# Shaping a nanobody against a Pseudomonas DUF2591 protein

The target is a DUF2591 domain-containing protein from Pseudomonas: MSHLVSVRTEDLAGPALVWAIETIEGAAPPSAGQLQLAFCAAPADDAQCERLITKYSVWVEPGHRADWVADTKRDPFQRVHGETRAIAVCRAVLAKAIGKTCSVPAELV

The starting nanobody, numbered sequentially along its chain, is: QLQLVESGGGLVQAGGSMRLSCAASRNIRFPIMGWHRQAPGKQRELVAKIISEFIFYADSVKGRFTISRDNTKNTVYLQMNSLKVEDTAVYYCAALDPKEFQWYWGQGTQVTVSS

Folding the sequences together gives this model.
Amino acid sequence: MSHLVSVRTEDLAGPALVWAIETIEGAAPPSAGQLQLAFCAAPADDAQCERLITKYSVWVEPGHRADWVADTKRDPFQRVHGETRAIAVCRAVLAKAIGKTCSVPAELV
Amino acid sequence: QLQLVESGGGLVQAGGSMRLSCAASRNIRFPIMGWHRQAPGKQRELVAKIISEFIFYADSVKGRFTISRDNTKNTVYLQMNSLKVEDTAVYYCAALDPKEFQWYWGQGTQVTVSS
Repeated sequence: MSHLVSVRTEDLAGPALVWAIETIEGAAPPSAGQLQLAFCAAPADDAQCERLITKYSVWVEPGHRADWVADTKRDPFQRVHGETRAIAVCRAVLAKAIGKTCSVPAELV
Repeated sequence: QLQLVESGGGLVQAGGSMRLSCAASRNIRFPIMGWHRQAPGKQRELVAKIISEFIFYADSVKGRFTISRDNTKNTVYLQMNSLKVEDTAVYYCAALDPKEFQWYWGQGTQVTVSS
């Protein structure tokens, strides 16, 4: 039985956010019938963040409370926030790629 | 349950062309579909994928391979031109079910490029 929980894409954080972005951007597929996850502390390093911005035409800017605001340029109604620039960018990419909700393993929430 | 079925693989000489097809058993619009490949002794790698309205290619195939979808939305194609020996691999179709956030894989089709 799958142990997935539904999370709003704009609320993805920590390991769940890393897992989600690596799922859509990862270069190596999982082994047959299973998805293997590699944990990391941050969703993207600076170089990967710039690649995502270019790939998905992300608009990202500083927000009001030392946070960041991002969207894809043609969907301002899916504006998302993030504590860091990378978090905001990854959330915007996921919102564009998969929509408003994401099913993630329960242990990562 | 969803099944992906690849077709079109085989033997081809270097410089040649080949077209792979992948049909899904359900008429579901998948926002993410793509092709991966695994050469002998290597890890499986991304070849090309369509994410929503975006198309991405591995650097090693840019300009030679083209991914596309049928308007019926349940079939994805990979047109491979200017094939090289290093393109020899088993090619796998993949689709991400957005509700389950689960990858589905085909059984793979062998592509062999002879010099």

All structures and binding outcomes described here are computed predictions, and none comes from an assay.

## The CDR2 and CDR3 loops

Round 1 puts F54I on the binder, and predicted affinity falls relative to the running best, here the starting design. The swap trades an aromatic ring in CDR2 for a smaller, branched side chain. Neither design has a reliably modelled position on the target, so contacts cannot explain the loss.

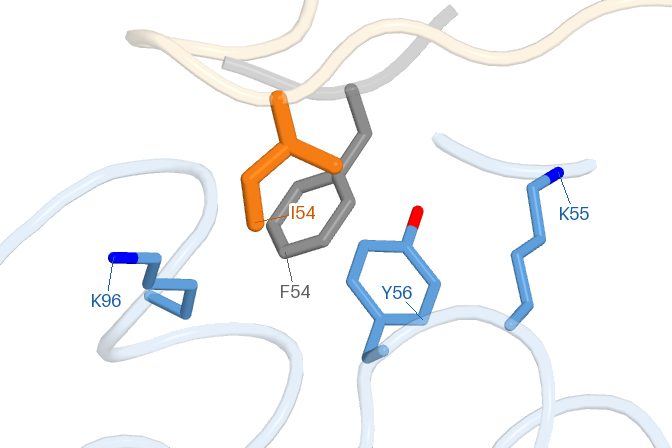
F54I near target Lys55, Tyr56 and Lys96, with the old side chain in gray, the new one in orange and target residues in blue. Each close-up shows one of several predicted models, with close polar atoms joined by dashes; some don't hold up in repeat predictions, and the text doesn't count them.

Round 2 pairs I51L with D97S, giving what is likely a poorer binder than the running best. One swap moves a side-chain branch in CDR2, and the other removes a negative charge from CDR3. Again there is no dependable model of the complex, and neither swap can be singled out.

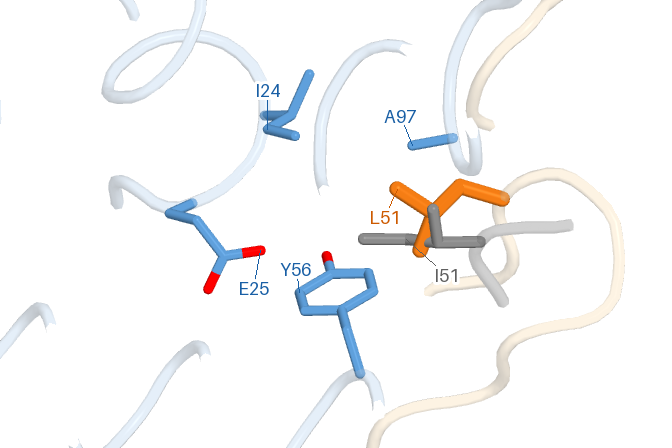
I51L with target Ile24, Glu25, Tyr56 and Ala97.

In round 3, K99E is predicted to strengthen the association with the target relative to the running best. With this charge reversal in CDR3, the binder takes up a defined position, and its Glu99 makes a backbone hydrogen bond to target Ser103. A backbone bond does not require glutamate, so the benefit may come from the changed charge or loop shape. K99E is carried forward.

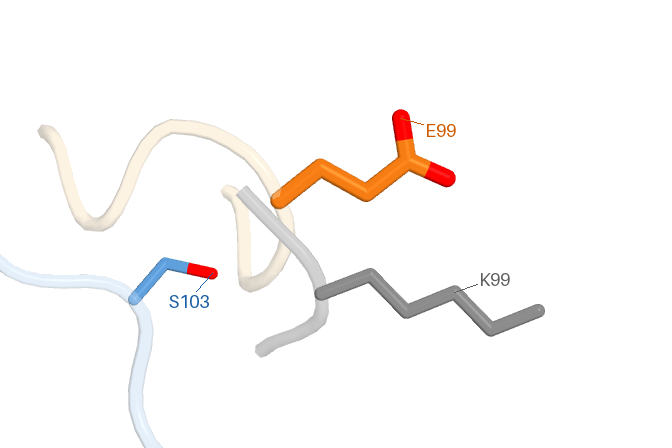
K99E beside target Ser103.

With E99N and F101Y, the binder of round 4 should bind much less avidly than the running best. Before the swaps, its Glu99 bonds to target Ser103, while its Phe101 lies against a largely nonpolar patch of target Trp19, Ala20, Thr23, Ile24, Ile98 and Cys102. Afterward the binder cannot be placed with confidence. The tyrosine hydroxyl may be costly to bury there, although the lost charge at position 99 could also be responsible.

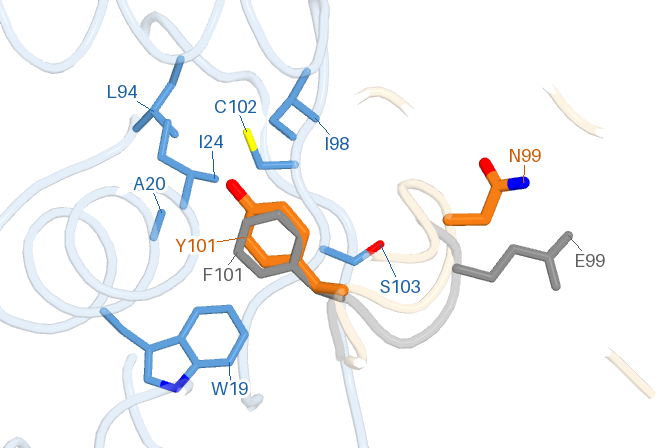
F101Y and E99N with target residues including Trp19, Ala20, Ile24, Ile98 and Ser103.

## Around target Lys96, Ile24 and Tyr56

Introduced into the running best in round 5, E53I produces a large predicted loss in binding. The binder's Glu53, in CDR2, rests against target Lys73 and Lys96 and forms salt bridges with them. Isoleucine cannot pair with their positive charges, which probably explains why the variant has no clear binding mode.

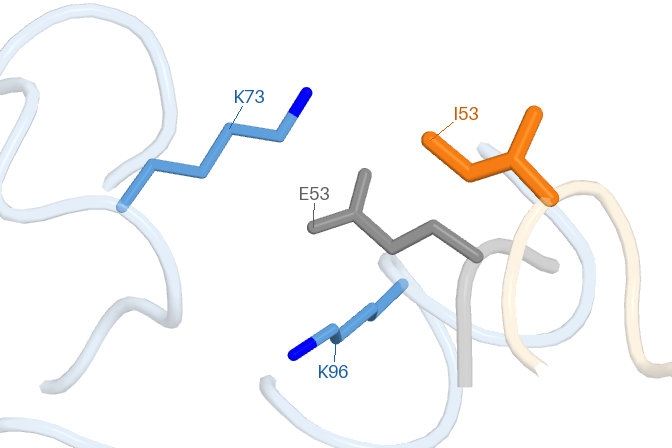
E53I with target Lys73 and Lys96.

Grafting L96D onto the running best in round 6 greatly loosens its modelled grip. The binder's Leu96, in CDR3, only grazes target Thr23, Ile24 and Ile98, yet with aspartate the arrangement of the complex becomes uncertain. So light a contact hardly explains the loss. A carboxylate may be poorly tolerated in these nonpolar surroundings, or leucine may help support the loop.

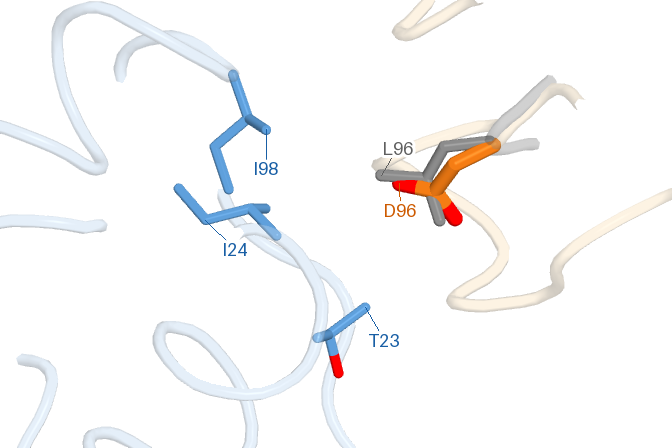
L96D, laid onto the earlier design's pose, with target Thr23, Ile24 and Ile98.

Round 7 places F56M on the binder, and computed affinity drops far below that of the running best. The binder's Phe56, in CDR2, lies against target Lys55 and Tyr56, whereas the methionine variant finds no convincing fit. Hydrophobicity alone seems insufficient here. A flat, rigid ring may better match the tyrosine ring and the hydrocarbon stem of the lysine.

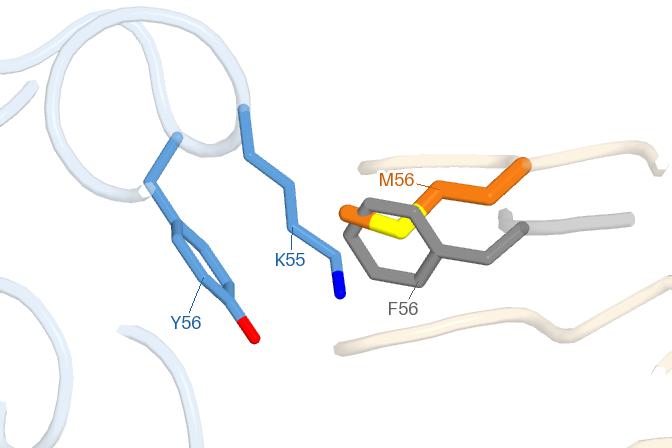
F56M with target Lys55 and Tyr56.

In round 8, F54Q likely makes a much poorer binder than the running best. The binder's Phe54 leans on target Tyr56 and Lys96, and with glutamine no trustworthy placement remains. Isoleucine also fares poorly at this position, which suggests that neither a polar amide nor an aliphatic group replaces the aromatic face.

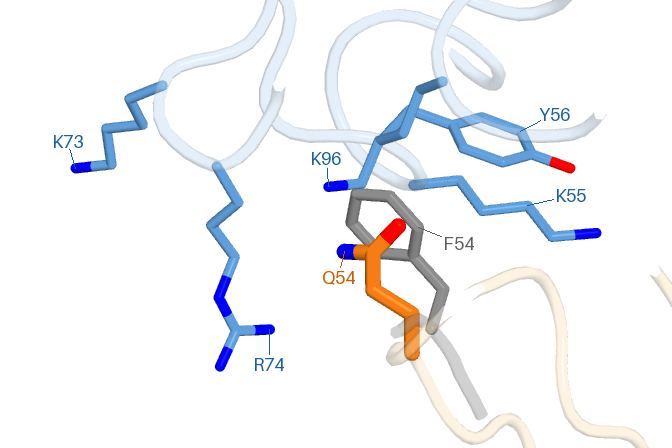
F54Q with target Lys55, Tyr56, Lys73, Arg74 and Lys96.

## The Trp19 patch and the surface around target Ala97

In round 9, F101M is predicted to strengthen the association greatly relative to the running best. The binder's Met101 keeps the ring's contacts with target Trp19, Ala20, Thr23 and Cys102, gives up Ile24 and Ile98, and reaches Ser103. Elsewhere, binder Ser52 now meets target Lys96, and binder Trp103 meets target Ala27.

Flexible methionine may conform to this patch in a way that lets both loops seat better. The same exchange is harmful at position 56, so its value evidently depends on the local surface. F101M joins K99E in the running best.

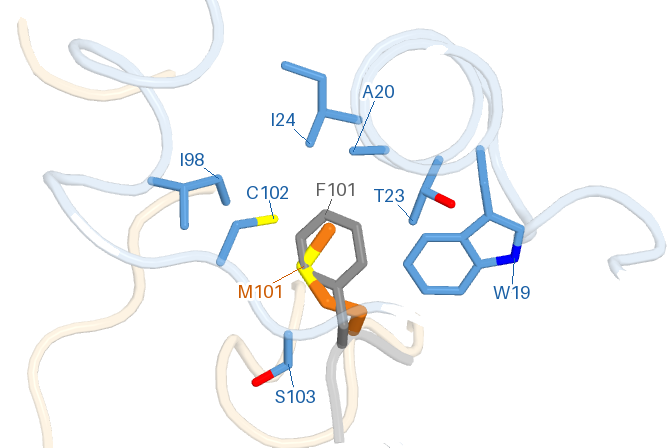
F101M with target Trp19, Ala20, Thr23, Ile24, Ile98, Cys102 and Ser103.

The binder with I51W and M101S, in round 10, is expected to bind far less avidly than the running best. Its Ile51 had nestled against target Tyr56 and Ala97, and its Met101 had covered the Trp19 patch. The variant cannot be positioned reliably. Tryptophan may crowd the first site, serine may leave the second uncovered, and either could account for the loss.

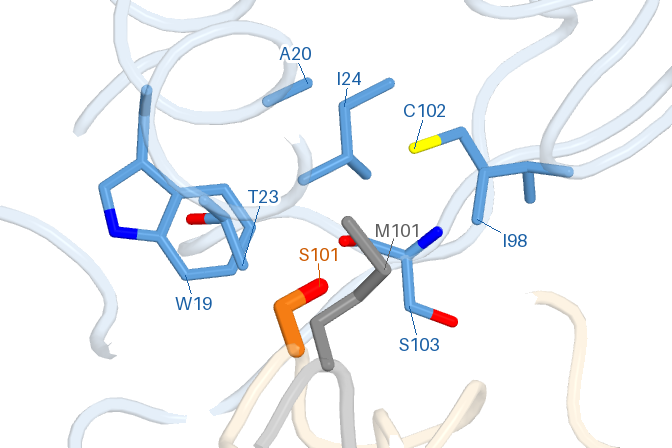
M101S, laid onto the earlier design's pose, with target residues including Trp19, Ala20, Thr23 and Cys102.

Introduced together in round 11, P31S and E53W produce a large computed loss against the running best. The binder's Pro31, in CDR1, only brushes target Ala97 and Ile98, while its Glu53 pairs with target Lys73 and Lys96. No well-defined complex survives the swaps. Removing the acid is a plausible cause, as in round 5, but losing proline could also make CDR1 more mobile.

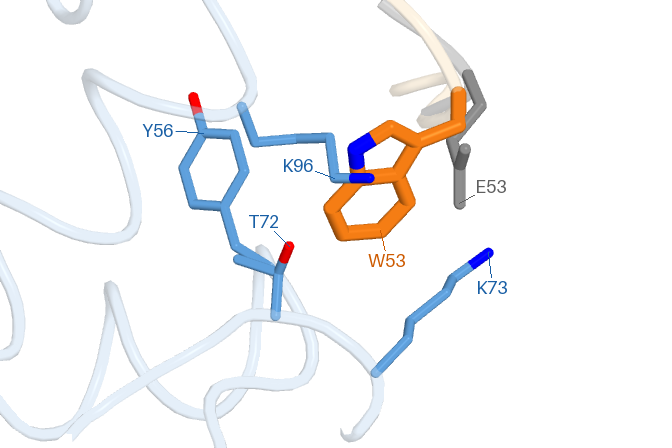
E53W, laid onto the earlier design's pose, with target Tyr56, Thr72, Lys73 and Lys96.

Grafting I32L and S52Y onto the running best in round 12 sharply loosens its predicted grip. Binder Ile32 had rested on target Ile24 and binder Ser52 on target Lys96, but the variant's orientation is unresolved. Tyrosine may be too large for the space that serine occupies, though the altered branching at position 32 cannot be ruled out.

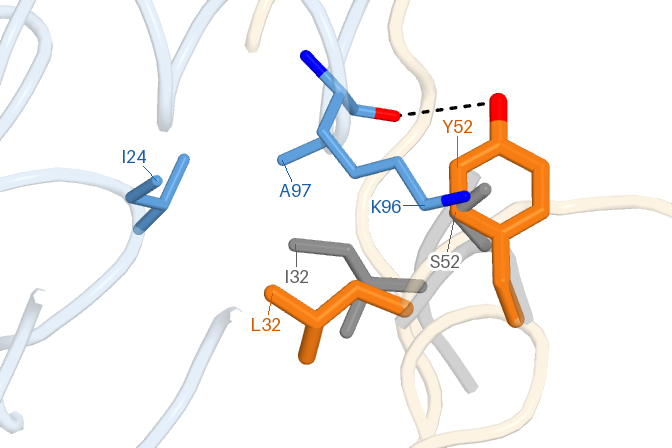
S52Y and I32L with target Ile24, Lys96 and Ala97.

Round 13 puts F56W and L96F on the binder, and predicted affinity falls steeply from the running best. Its Phe96 presses on target Thr23, Ile24 and Ile98, which leucine had only skimmed, while its Trp56 keeps target Lys55 but loses Tyr56. Binder Phe54 gains target Ser57, and binder Lys49 forms a salt bridge with target Glu25 but approaches the like charge of target Lys55.

Meanwhile, binder Ser52, Glu99 and Trp103 lose their respective contacts with target Lys96, Ser103 and Ala27. The larger rings appear to shift the binder, gaining local packing at the expense of the wider fit.

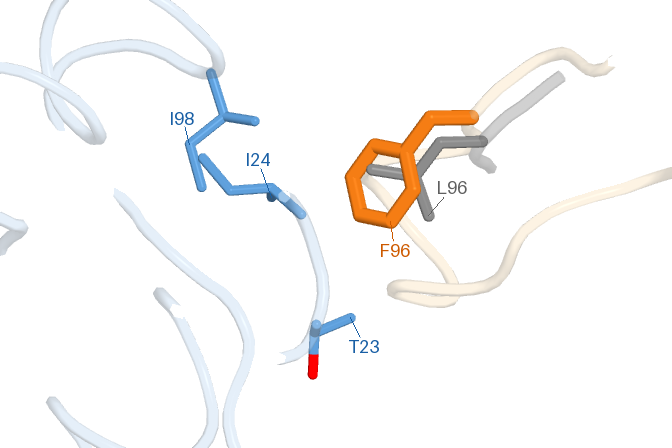
L96F with target Thr23, Ile24 and Ile98.

## Target Lys73, Lys96 and their surroundings

In round 14, E53D with D97V likely makes a better binder than the running best. The binder's Asp53 no longer lies along target Lys73, but it preserves the salt bridges to Lys73 and Lys96. Binder position 97, in CDR3, has no lasting target contact as either aspartate or valine, while binder Met101 gains contact with target Ile98.

The shorter acid may hold the lysines with less flexibility to lose, or valine may adjust CDR3 indirectly. Their effects cannot be separated, and both swaps are kept.

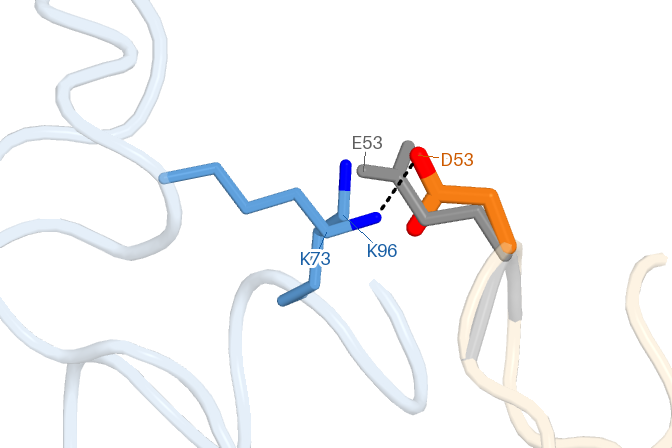
E53D with target Lys73 and Lys96.

In round 15, F30L and I51V strengthen the modelled association relative to the running best. The binder's Leu30, in CDR1, gives up the faint contact of phenylalanine with target Ala97, while its Val51 still meets target Tyr56 and Ala97. The gains lie elsewhere: binder Arg29 hydrogen-bonds to the backbone of target Ile98, and binder Trp103 reaches target Ile24. Trimming one or both side chains may let other residues settle closer. Both swaps are carried forward.

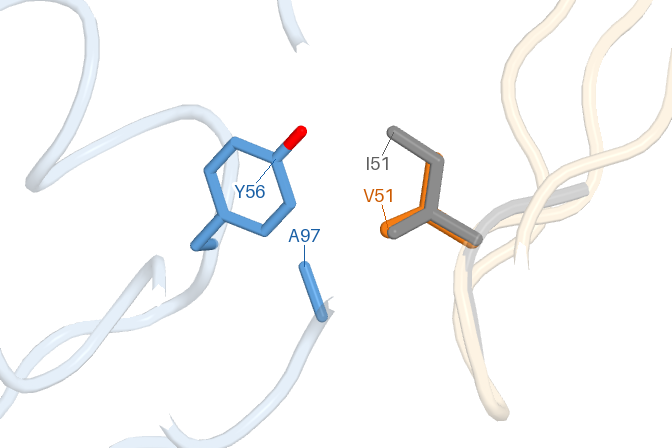
I51V with target Tyr56 and Ala97.

With I32F and D53Y, the binder of round 16 is expected to bind much less avidly than the running best. Its Phe32 extends beyond target Ile24 to Ala97 and Ile98, and its Tyr53 lies against target Lys73 and Lys96 without salt bridges. Binder Arg29 loses its hydrogen bond, binder Ser52 and Phe54 lose their packing against target Lys96 and Lys73 respectively, and binder Lys49 nears target Lys55. The added aromatic surface seems a poor exchange for charge pairing, though crowding at position 32 may contribute.

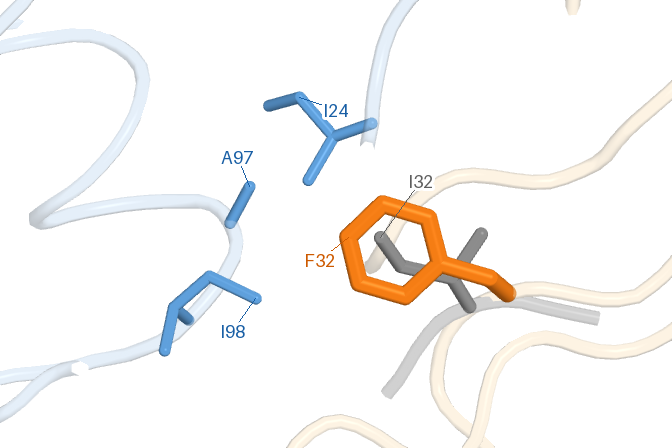
I32F with target Ile24, Ala97 and Ile98.

Introduced into the running best in round 17, F54G produces a predicted loss in binding. The binder's Phe54 had touched target Tyr56, Lys73 and Lys96, whereas glycine holds no stable contact. The neighboring binder Asp53 loses its salt bridge to target Lys73, and binder Lys49 pairs with target Glu25 while drawing near target Lys55. The ring may therefore both supply packing and help align the adjacent charges.

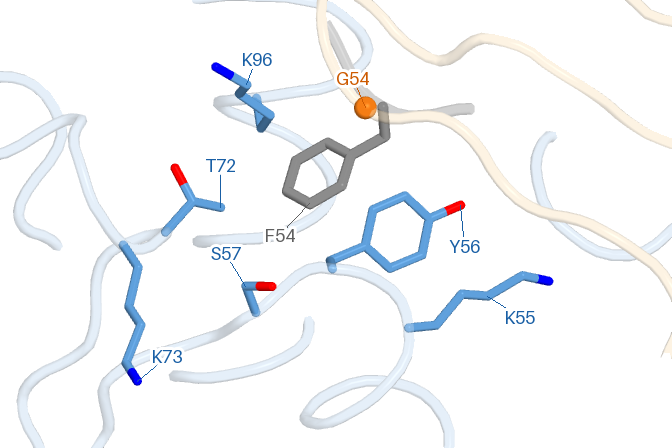
F54G with target Lys55, Tyr56, Ser57, Thr72, Lys73 and Lys96.

## The interface as a whole

The best design overall comes from round 15 and is predicted to bind far better than the starting nanobody, with a confidently modelled interface. It carries F30L, I51V, E53D, D97V, K99E and F101M.

Its sequence is: QLQLVESGGGLVQAGGSMRLSCAASRNIRLPIMGWHRQAPGKQRELVAKIVSDFIFYADSVKGRFTISRDNTKNTVYLQMNSLKVEDTAVYYCAALVPEEMQWYWGQGTQVTVSS

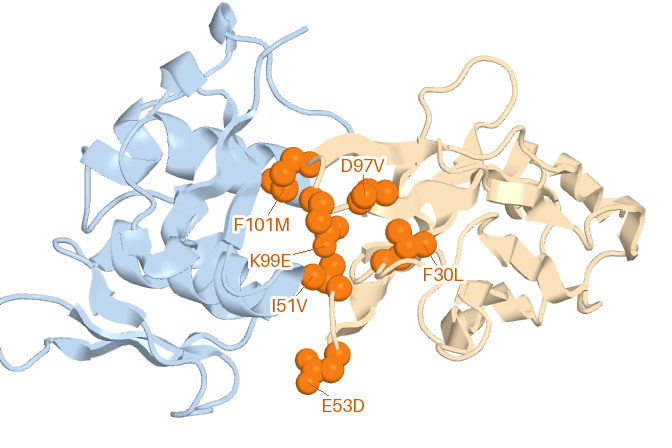
The whole final complex, with the target in pale blue, the binder in pale orange and the side chains that differ from the start as orange spheres.

In the binder's CDR2, the predictions favor an acid at position 53, facing target Lys73 and Lys96, and phenylalanines at 54 and 56 against target Tyr56 and the nearby lysines. Compact residues appear to suit the adjacent sites: valine at 51 against target Tyr56 and Ala97, and serine at 52, which hydrogen-bonds to the backbone of target Lys96.

In CDR3, they favor flexible, nonpolar methionine at 101 over the Trp19 patch, and glutamate rather than lysine at 99 beside target Ser103. Leucine remains the preferred residue at binder position 96. Around these sites, binder Arg29, Lys49 and Trp103 hydrogen-bond to the target backbone at Ile98, Ile24 and Thr23 respectively, while binder Ile32, Pro98 and framework Trp105 add nonpolar packing.

The predictions disfavor removing the acid at binder position 53, replacing the rings at 54 or 56, and placing an acid at 96. Variants with bulkier aromatics at 32, 51, 52, 56 or 96 also fare badly, although each carries another swap. Overall, the models favor preserved charge pairing and side chains that let CDR2 and CDR3 seat together over extra bulk at any one site.